A valine on a strand of the WYL domain-containing protein from Paenibacillaceae marks this site: it offers its backbone for hydrogen bonding, next to helices that mix hydrophobic and charged side chains. The binder is a nanobody, numbered sequentially along its chain, as is the target. All structures and binding effects here are computed, and none has been tested at the bench.

Target sequence: MSKKKIAEQLGKQEESINLVVELGPKAIAQFKKYHPLKMTISYTNPYQTTAILKTFLNVHHPDELTEITNWLLFLGADIKVREIPKEVVEELQDRVEVLGNK

Starting nanobody: QVQLQESGGGLVAAGGSLRLSCAASGNISSILAMGWYRQAPGKERELVASINLAGRTNYADSVKGRFTISRDNAKNTVYLAMASLKPEDTAVYYCAAATYFTLADLGSLLGNFDYWGQGTQVTVSS

Predicted structure:
């Protein structure tokens, strides 16, 4: 395989979607104010009351893992998580155990 | 959509063992957790065991130490190994899958079980 084809295969692998989140109106408003990583959302209706975020998260970058985990916790209950790497779930659970009362 | 198929139920003597299986098919990439519920006649459906995407397990107190849930990610199959069975374990056992969760339920992160199998009967004779 040529170097160009190898780079294309690596690029495709890095862009494979592994985080899918549905946002309600409050989460959309928060996304517009701040979001980590250069992510975008696609509105799912013409009134812009719901949206979907689909992105690739590099779980081996500790900064990306931490930023996404913090951001998901910040968005709170106004989101539905449809697809998520297990590493993010592990981090979320560890955070809940640390922050939770006994 | 997700389809769930249970197998492995049957009649067993008290003190015996059974292993339930639940194979998932369809949109399996959407499955964030799987679990087993049971319902005895005249009783509410209750959680028996669950396992999430990260491998964390949860068990009802009545089955701890006797039942073990496990998952084979390559086969998209969850198992419930049941040992030291008692007559009170008699019930229809349902496999369930959760395809989303919200962060309002941060304590469990098990999601909302929105797909269910048809159930398999387990009968434990005294």
């Amino acid at each position: 395989m040529s170097k160009k084809k190898i780079a294309e295969q690596l690029g495709k692998q890095e862009e494979s979607i592994n985080l899918v989140v549905e946002l309600g109106p409050k989460a959309i408003a928060q996304f517009k104010k701040y979001h980590p990583l250069k992510m975008t959302i696609s509105y799912t209706n013409p009134y812009q009351t719901t949206a979907i975020l689909k992105t690739f998260l590099n779980v081996h970058h500790p900064d990306e893992l931490t930023e996404i985990t913090n951001w998901l916790l910040f968005l709170g209950a106004d989101i539905k998580v449809r697809e998520i790497p297990k590493e993010v779930v592990e981090e979320l659970q560890d955070r809940v155990e640390v922050l939770g009362n006994k | 959509q997700v389809q769930l198929q249970e197998s492995g139920g049957g009649l067993v003597a008290a003190g015996g063992s059974l292993r339930l299986s639940c194979a998932a098919s369809g949109n399996i990439s959407s499955i964030l957790a799987m679990g087993w519920y049971r319902q005895a006649p005249g009783k509410e459906r209750e959680l028996v065991a669950s396992i999430n995407l990260a491998g964390r397990t949860n068990y009802a107190d009545s089955v701890k130490g006797r039942f073990t849930i496990s998952r084979d990610n390559a086969k998209n199959t969850v198992y419930l190994a049941m040992a030291s069975l008692k007559p009170e374990d008699t019930a229809v056992y349902y496999c369930a899958a959760a395809t989303y969760f919200t962060l309002a339920d941060l304590g469990s992160l098990l999601g909302n079980f929105d797909y269910w199998g048809q159930g398999t009967q387990v009968t434990v004779s005294s």

That valine is target V81, and it pairs backbone to backbone with F101 in the nanobody's CDR3. In the same loop, Y100 lies against target K80 and R82, while L103 sits among target L72, L73, G76 and I79. CDR2 brings L53, A54 and R56 up to the helix running from target K86 to E97. Each round mutates the parent, meaning the best design so far.

The first round makes R56A in CDR2, and predicted binding is about the same. The arginine rests against target Q93 and forms salt bridges with D94 and E97, whereas alanine only grazes Q93. The bridges appear to add little, perhaps because water competes for these charges. The parent stays.

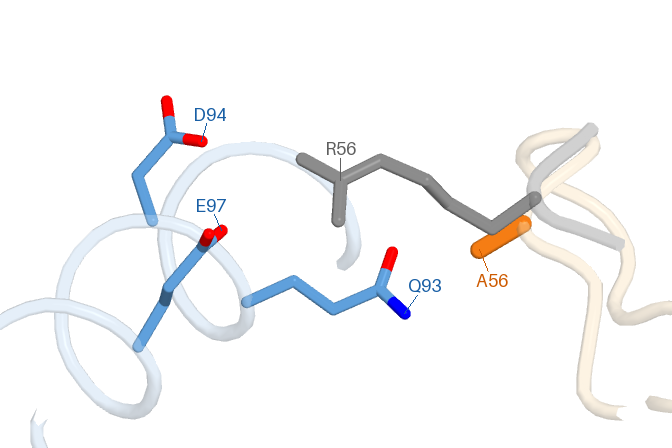
R56A beside target Q93, D94 and E97, with the old side chain gray, the new one orange and target residues blue. These views use one predicted model apiece and draw its polar contacts as dashes; the description keeps to bonds found in a majority of the models.

L103T in CDR3 also leaves predicted binding level. Threonine gives up target L72 and L73, keeps G76 and I79, and hydrogen-bonds to the backbone of G76 and A77. The polar gain may offset the hydrophobic loss, and L103 is retained.

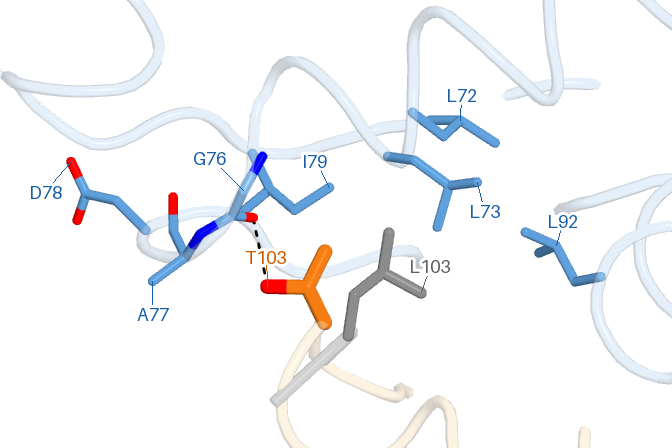
L103T among target L72, L73, G76, A77 and I79.

With L106D in CDR3, the nanobody is predicted to bind more tightly and becomes the parent. Leucine leans on target V96, which aspartate hardly reaches. Elsewhere, binder L53 and L109 gain target V89, while F101 loses its packing against target V81, L103 against G76 and L109 against Q93. The benefit may come from this resettling of the interface.

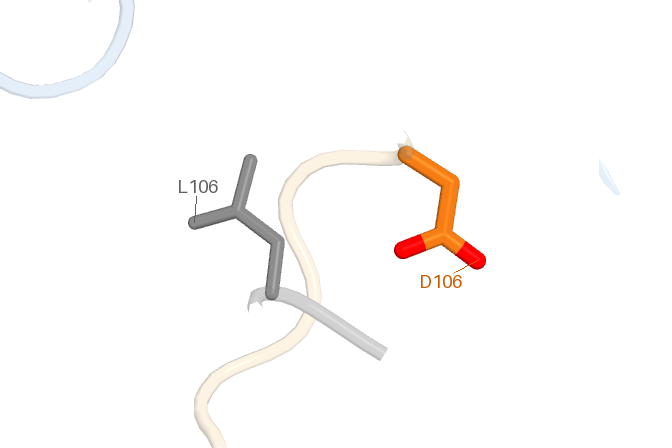
L106D, with the old binder laid onto the new pose.

Y100G is predicted to bind far more weakly. The tyrosine ring lies along target K80 and R82, whose long side chains suit an aromatic partner, and with glycine the complex cannot be placed reliably. Losing that surface, loosening the loop or both could be responsible.

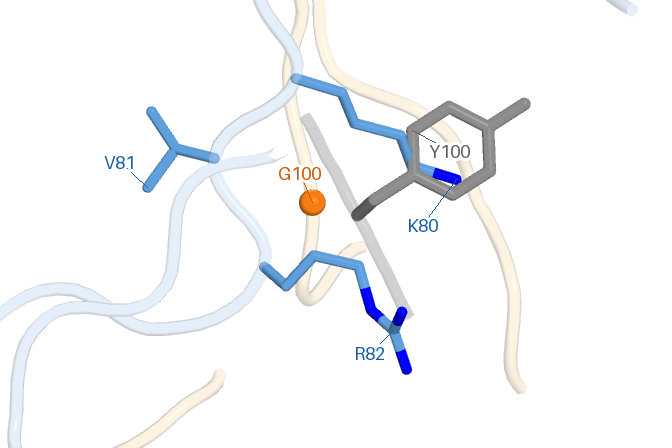
Y100G next to target K80, V81 and R82.

The next round, R56I, makes no clear difference to predicted binding and is not kept. In this parent the arginine touches target Q93 without salt bridges, and isoleucine supplies the same contact. Binder A54 picks up target K86, while binder T99 loses a hydrogen bond to target R82.

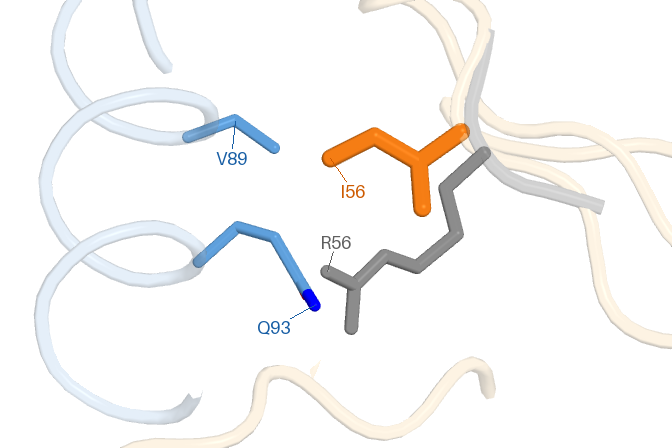
R56I near target V89 and Q93.

S108L in CDR3 gives a design predicted to bind more weakly. Serine and leucine both sit against target V96, so the contacts do not explain the decline.

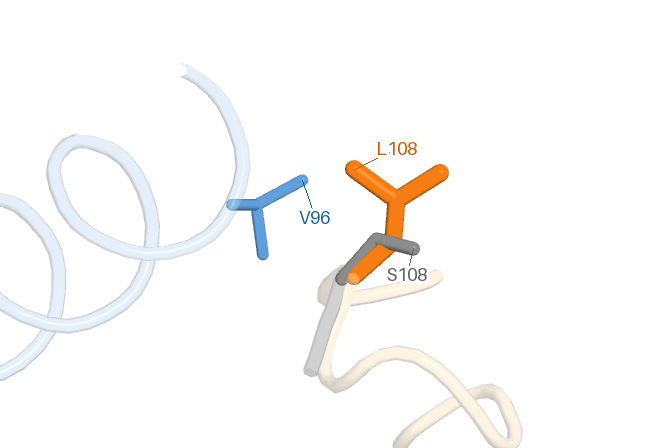
S108L beside target V96.

After F113V in CDR3, predicted binding is much weaker. F113 has no lasting contact with the target, yet the valine variant yields no trustworthy bound arrangement. The ring may support the shape of CDR3 in a way that a small branched side chain cannot.

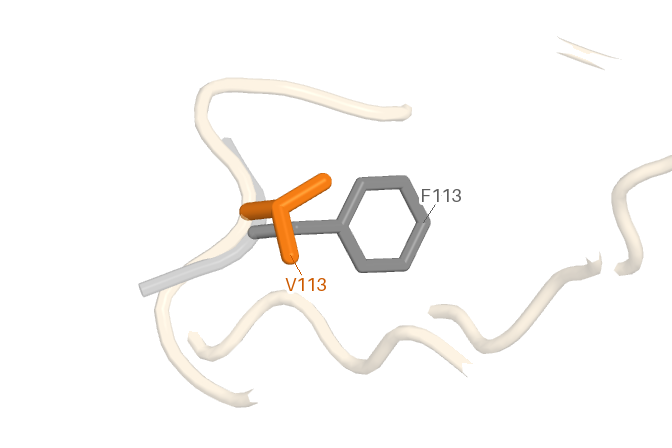
F113V, with no target residue close enough to draw.

G107F, in the same loop, is predicted to bind more weakly. Glycine only skims target L73, L92 and V96, while phenylalanine presses against L92, Q93 and V96. Binder F101 and L103 regain packing with target V81 and G76, but binder L109 loses target V89. The ring may shift the loop unfavorably despite the added contact.

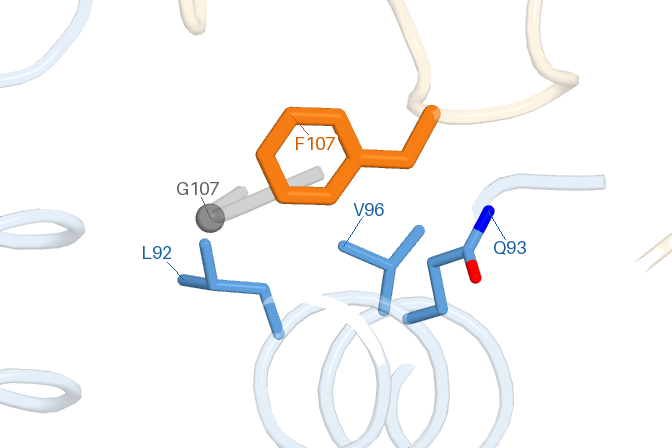
G107F with target L92, Q93 and V96, the old binder laid onto the new pose.

A round pairing F101W with S108G sharply weakens predicted binding. In the parent, F101 bonds to the backbone of target V81 and rests on I84, and S108 meets target V96. The variant has no dependable placement. Tryptophan may be too large or glycine too flexible, but their effects cannot be separated.

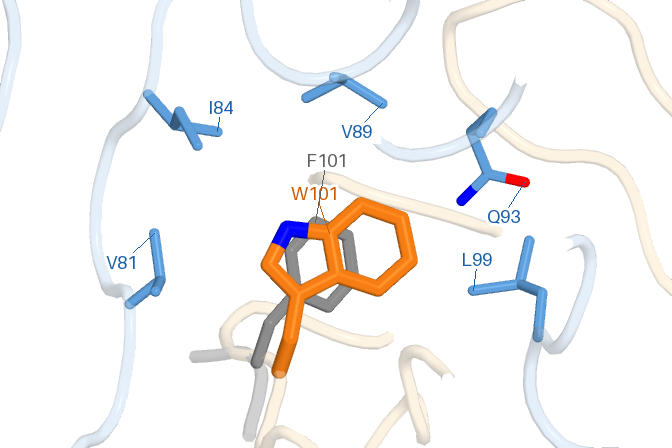
F101W amid target V81, I84, V89 and Q93.

F113Y is predicted to bind more tightly and is carried forward. Neither ring holds a steady contact with the target, though binder L103 gains contact with target L73. Together with the valine result, this suggests that an aromatic residue here organizes the loop. The contacts do not show what the hydroxyl adds.

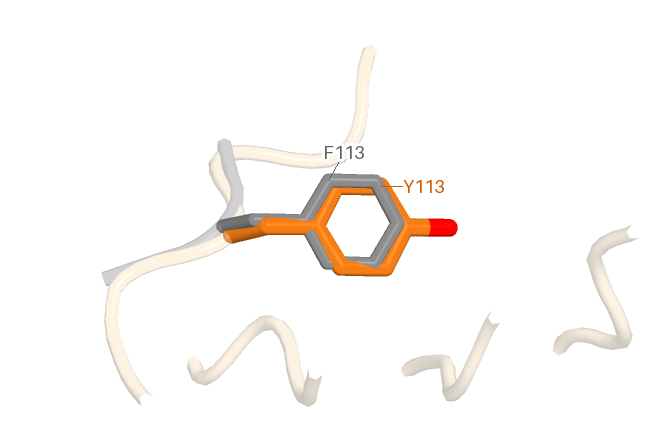
F113Y, with no target residue within drawing distance.

T99K and F101Y come together, and the variant is predicted to bind far more weakly. In the parent, T99 brushes target V81 and R82, while F101 holds target V81 and I84; the variant's position is uncertain. Lysine could be repelled by target R82, or the new hydroxyl could be poorly accommodated near target I84. Neither mutation can be blamed alone.

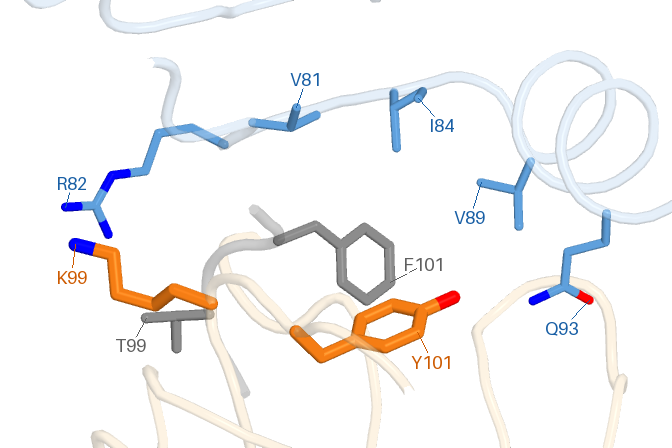
T99K and F101Y near target V81, R82 and I84, the variant laid onto the earlier design's pose.

With Y100H, the design is expected to bind much more weakly. Tyrosine covers target K80 and R82, whereas histidine, like glycine, leaves no reliable model of the complex. Since histidine lacks glycine's flexibility, the larger tyrosine side chain itself probably matters.

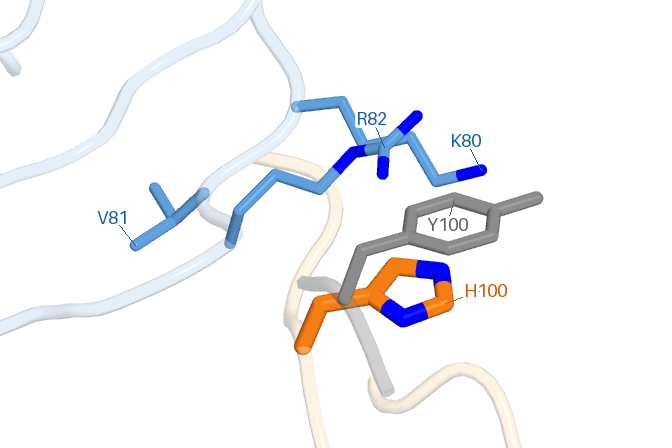
Y100H alongside target K80, V81 and R82.

Combining G55D in CDR2 with G111P in CDR3 produces a new parent, predicted to bind more tightly. Neither position steadily touches the target before or after. Replacing glycines may stiffen the loops and lower the cost of ordering them, though either mutation could account for the gain.

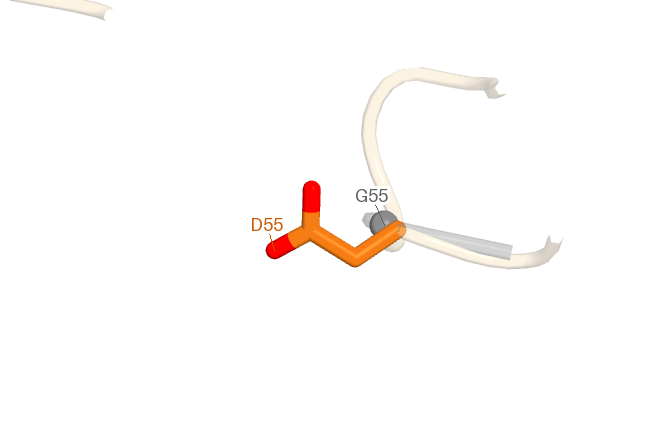
G55D, with no target residue near enough to show.

L53S in CDR2 is predicted to bind more weakly. Leucine nestles against target K86 and V89, which serine scarcely reaches. The valine and the lysine's hydrocarbon stem seem to favor a larger nonpolar partner.

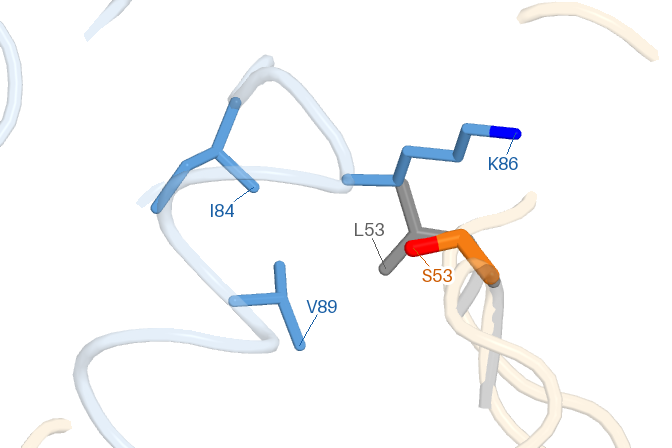
L53S by target I84, K86 and V89.

R56I returns on the current parent, and predicted binding is again essentially unchanged. Isoleucine keeps target Q93 but drops a salt bridge to D94. Binder N52 also loses its hydrogen bond to target Q93, and binder A54 its contact with target E90. These interactions look dispensable, although R56 stays.

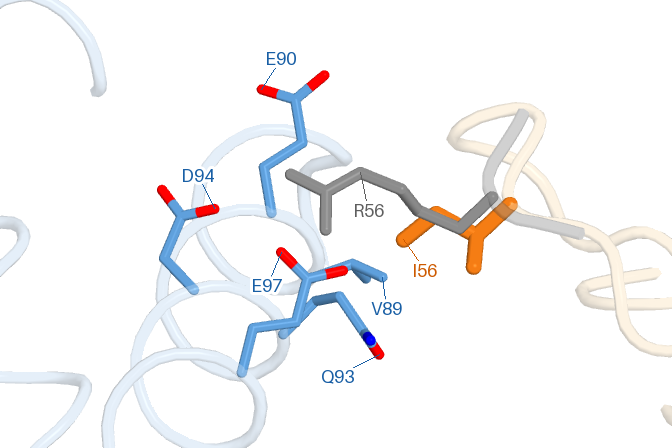
R56I with target E90, Q93, D94 and E97.

D106S is predicted to bind about as tightly as the parent, so D106 remains. Both residues lie at the very edge of contact with target V96. The earlier gain therefore probably owes more to replacing leucine with a small polar residue than to negative charge.

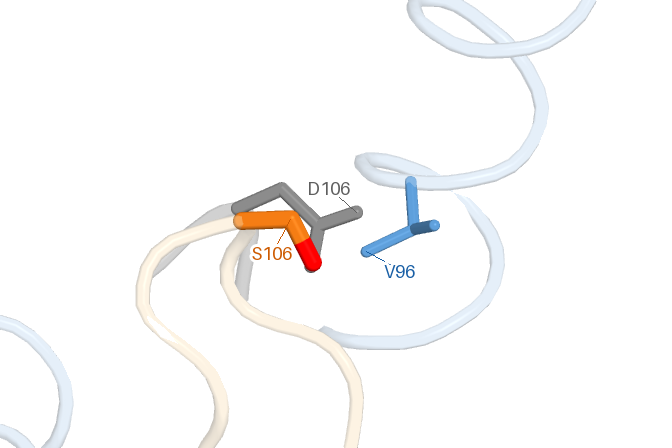
D106S near target V96.

The best design overall carries G55D, L106D, G111P and F113Y. It is predicted to bind far more tightly than the starting nanobody, and its interface is modeled with confidence.

Final nanobody: QVQLQESGGGLVAAGGSLRLSCAASGNISSILAMGWYRQAPGKERELVASINLADRTNYADSVKGRFTISRDNAKNTVYLAMASLKPEDTAVYYCAAATYFTLADDGSLLPNYDYWGQGTQVTVSS

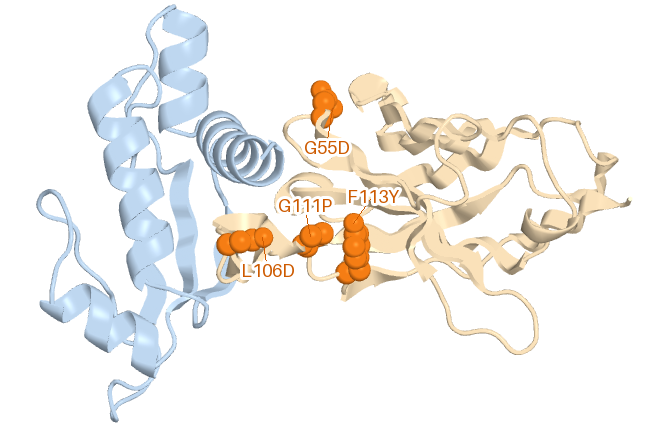
The final complex, with the target pale blue, the binder pale orange and side chains that differ from the start as orange spheres.

The predictions favor a binder anchored on the target's strand, with tyrosine at binder position 100 against target K80 and R82, and phenylalanine at 101 pairing with the V81 backbone and resting on I84. Binder T99 adds a hydrogen bond to target R82, though the evidence for T99 and F101 comes only from paired mutations. On the helices, the favored design sets binder L53 against target K86 and V89, and binder L109 against V89 and L92. Binder position 103 accepts leucine or threonine, and position 56 needs no salt bridge.

The predicted gains come from binder positions with little or no target contact: a small polar residue at 106, tyrosine at 113, and D55 with P111. The models argue against shrinking Y100, L53 or the ring at 113, against adding bulk at 107 or 108 near target V96, and against the pairs F101W with S108G and T99K with F101Y.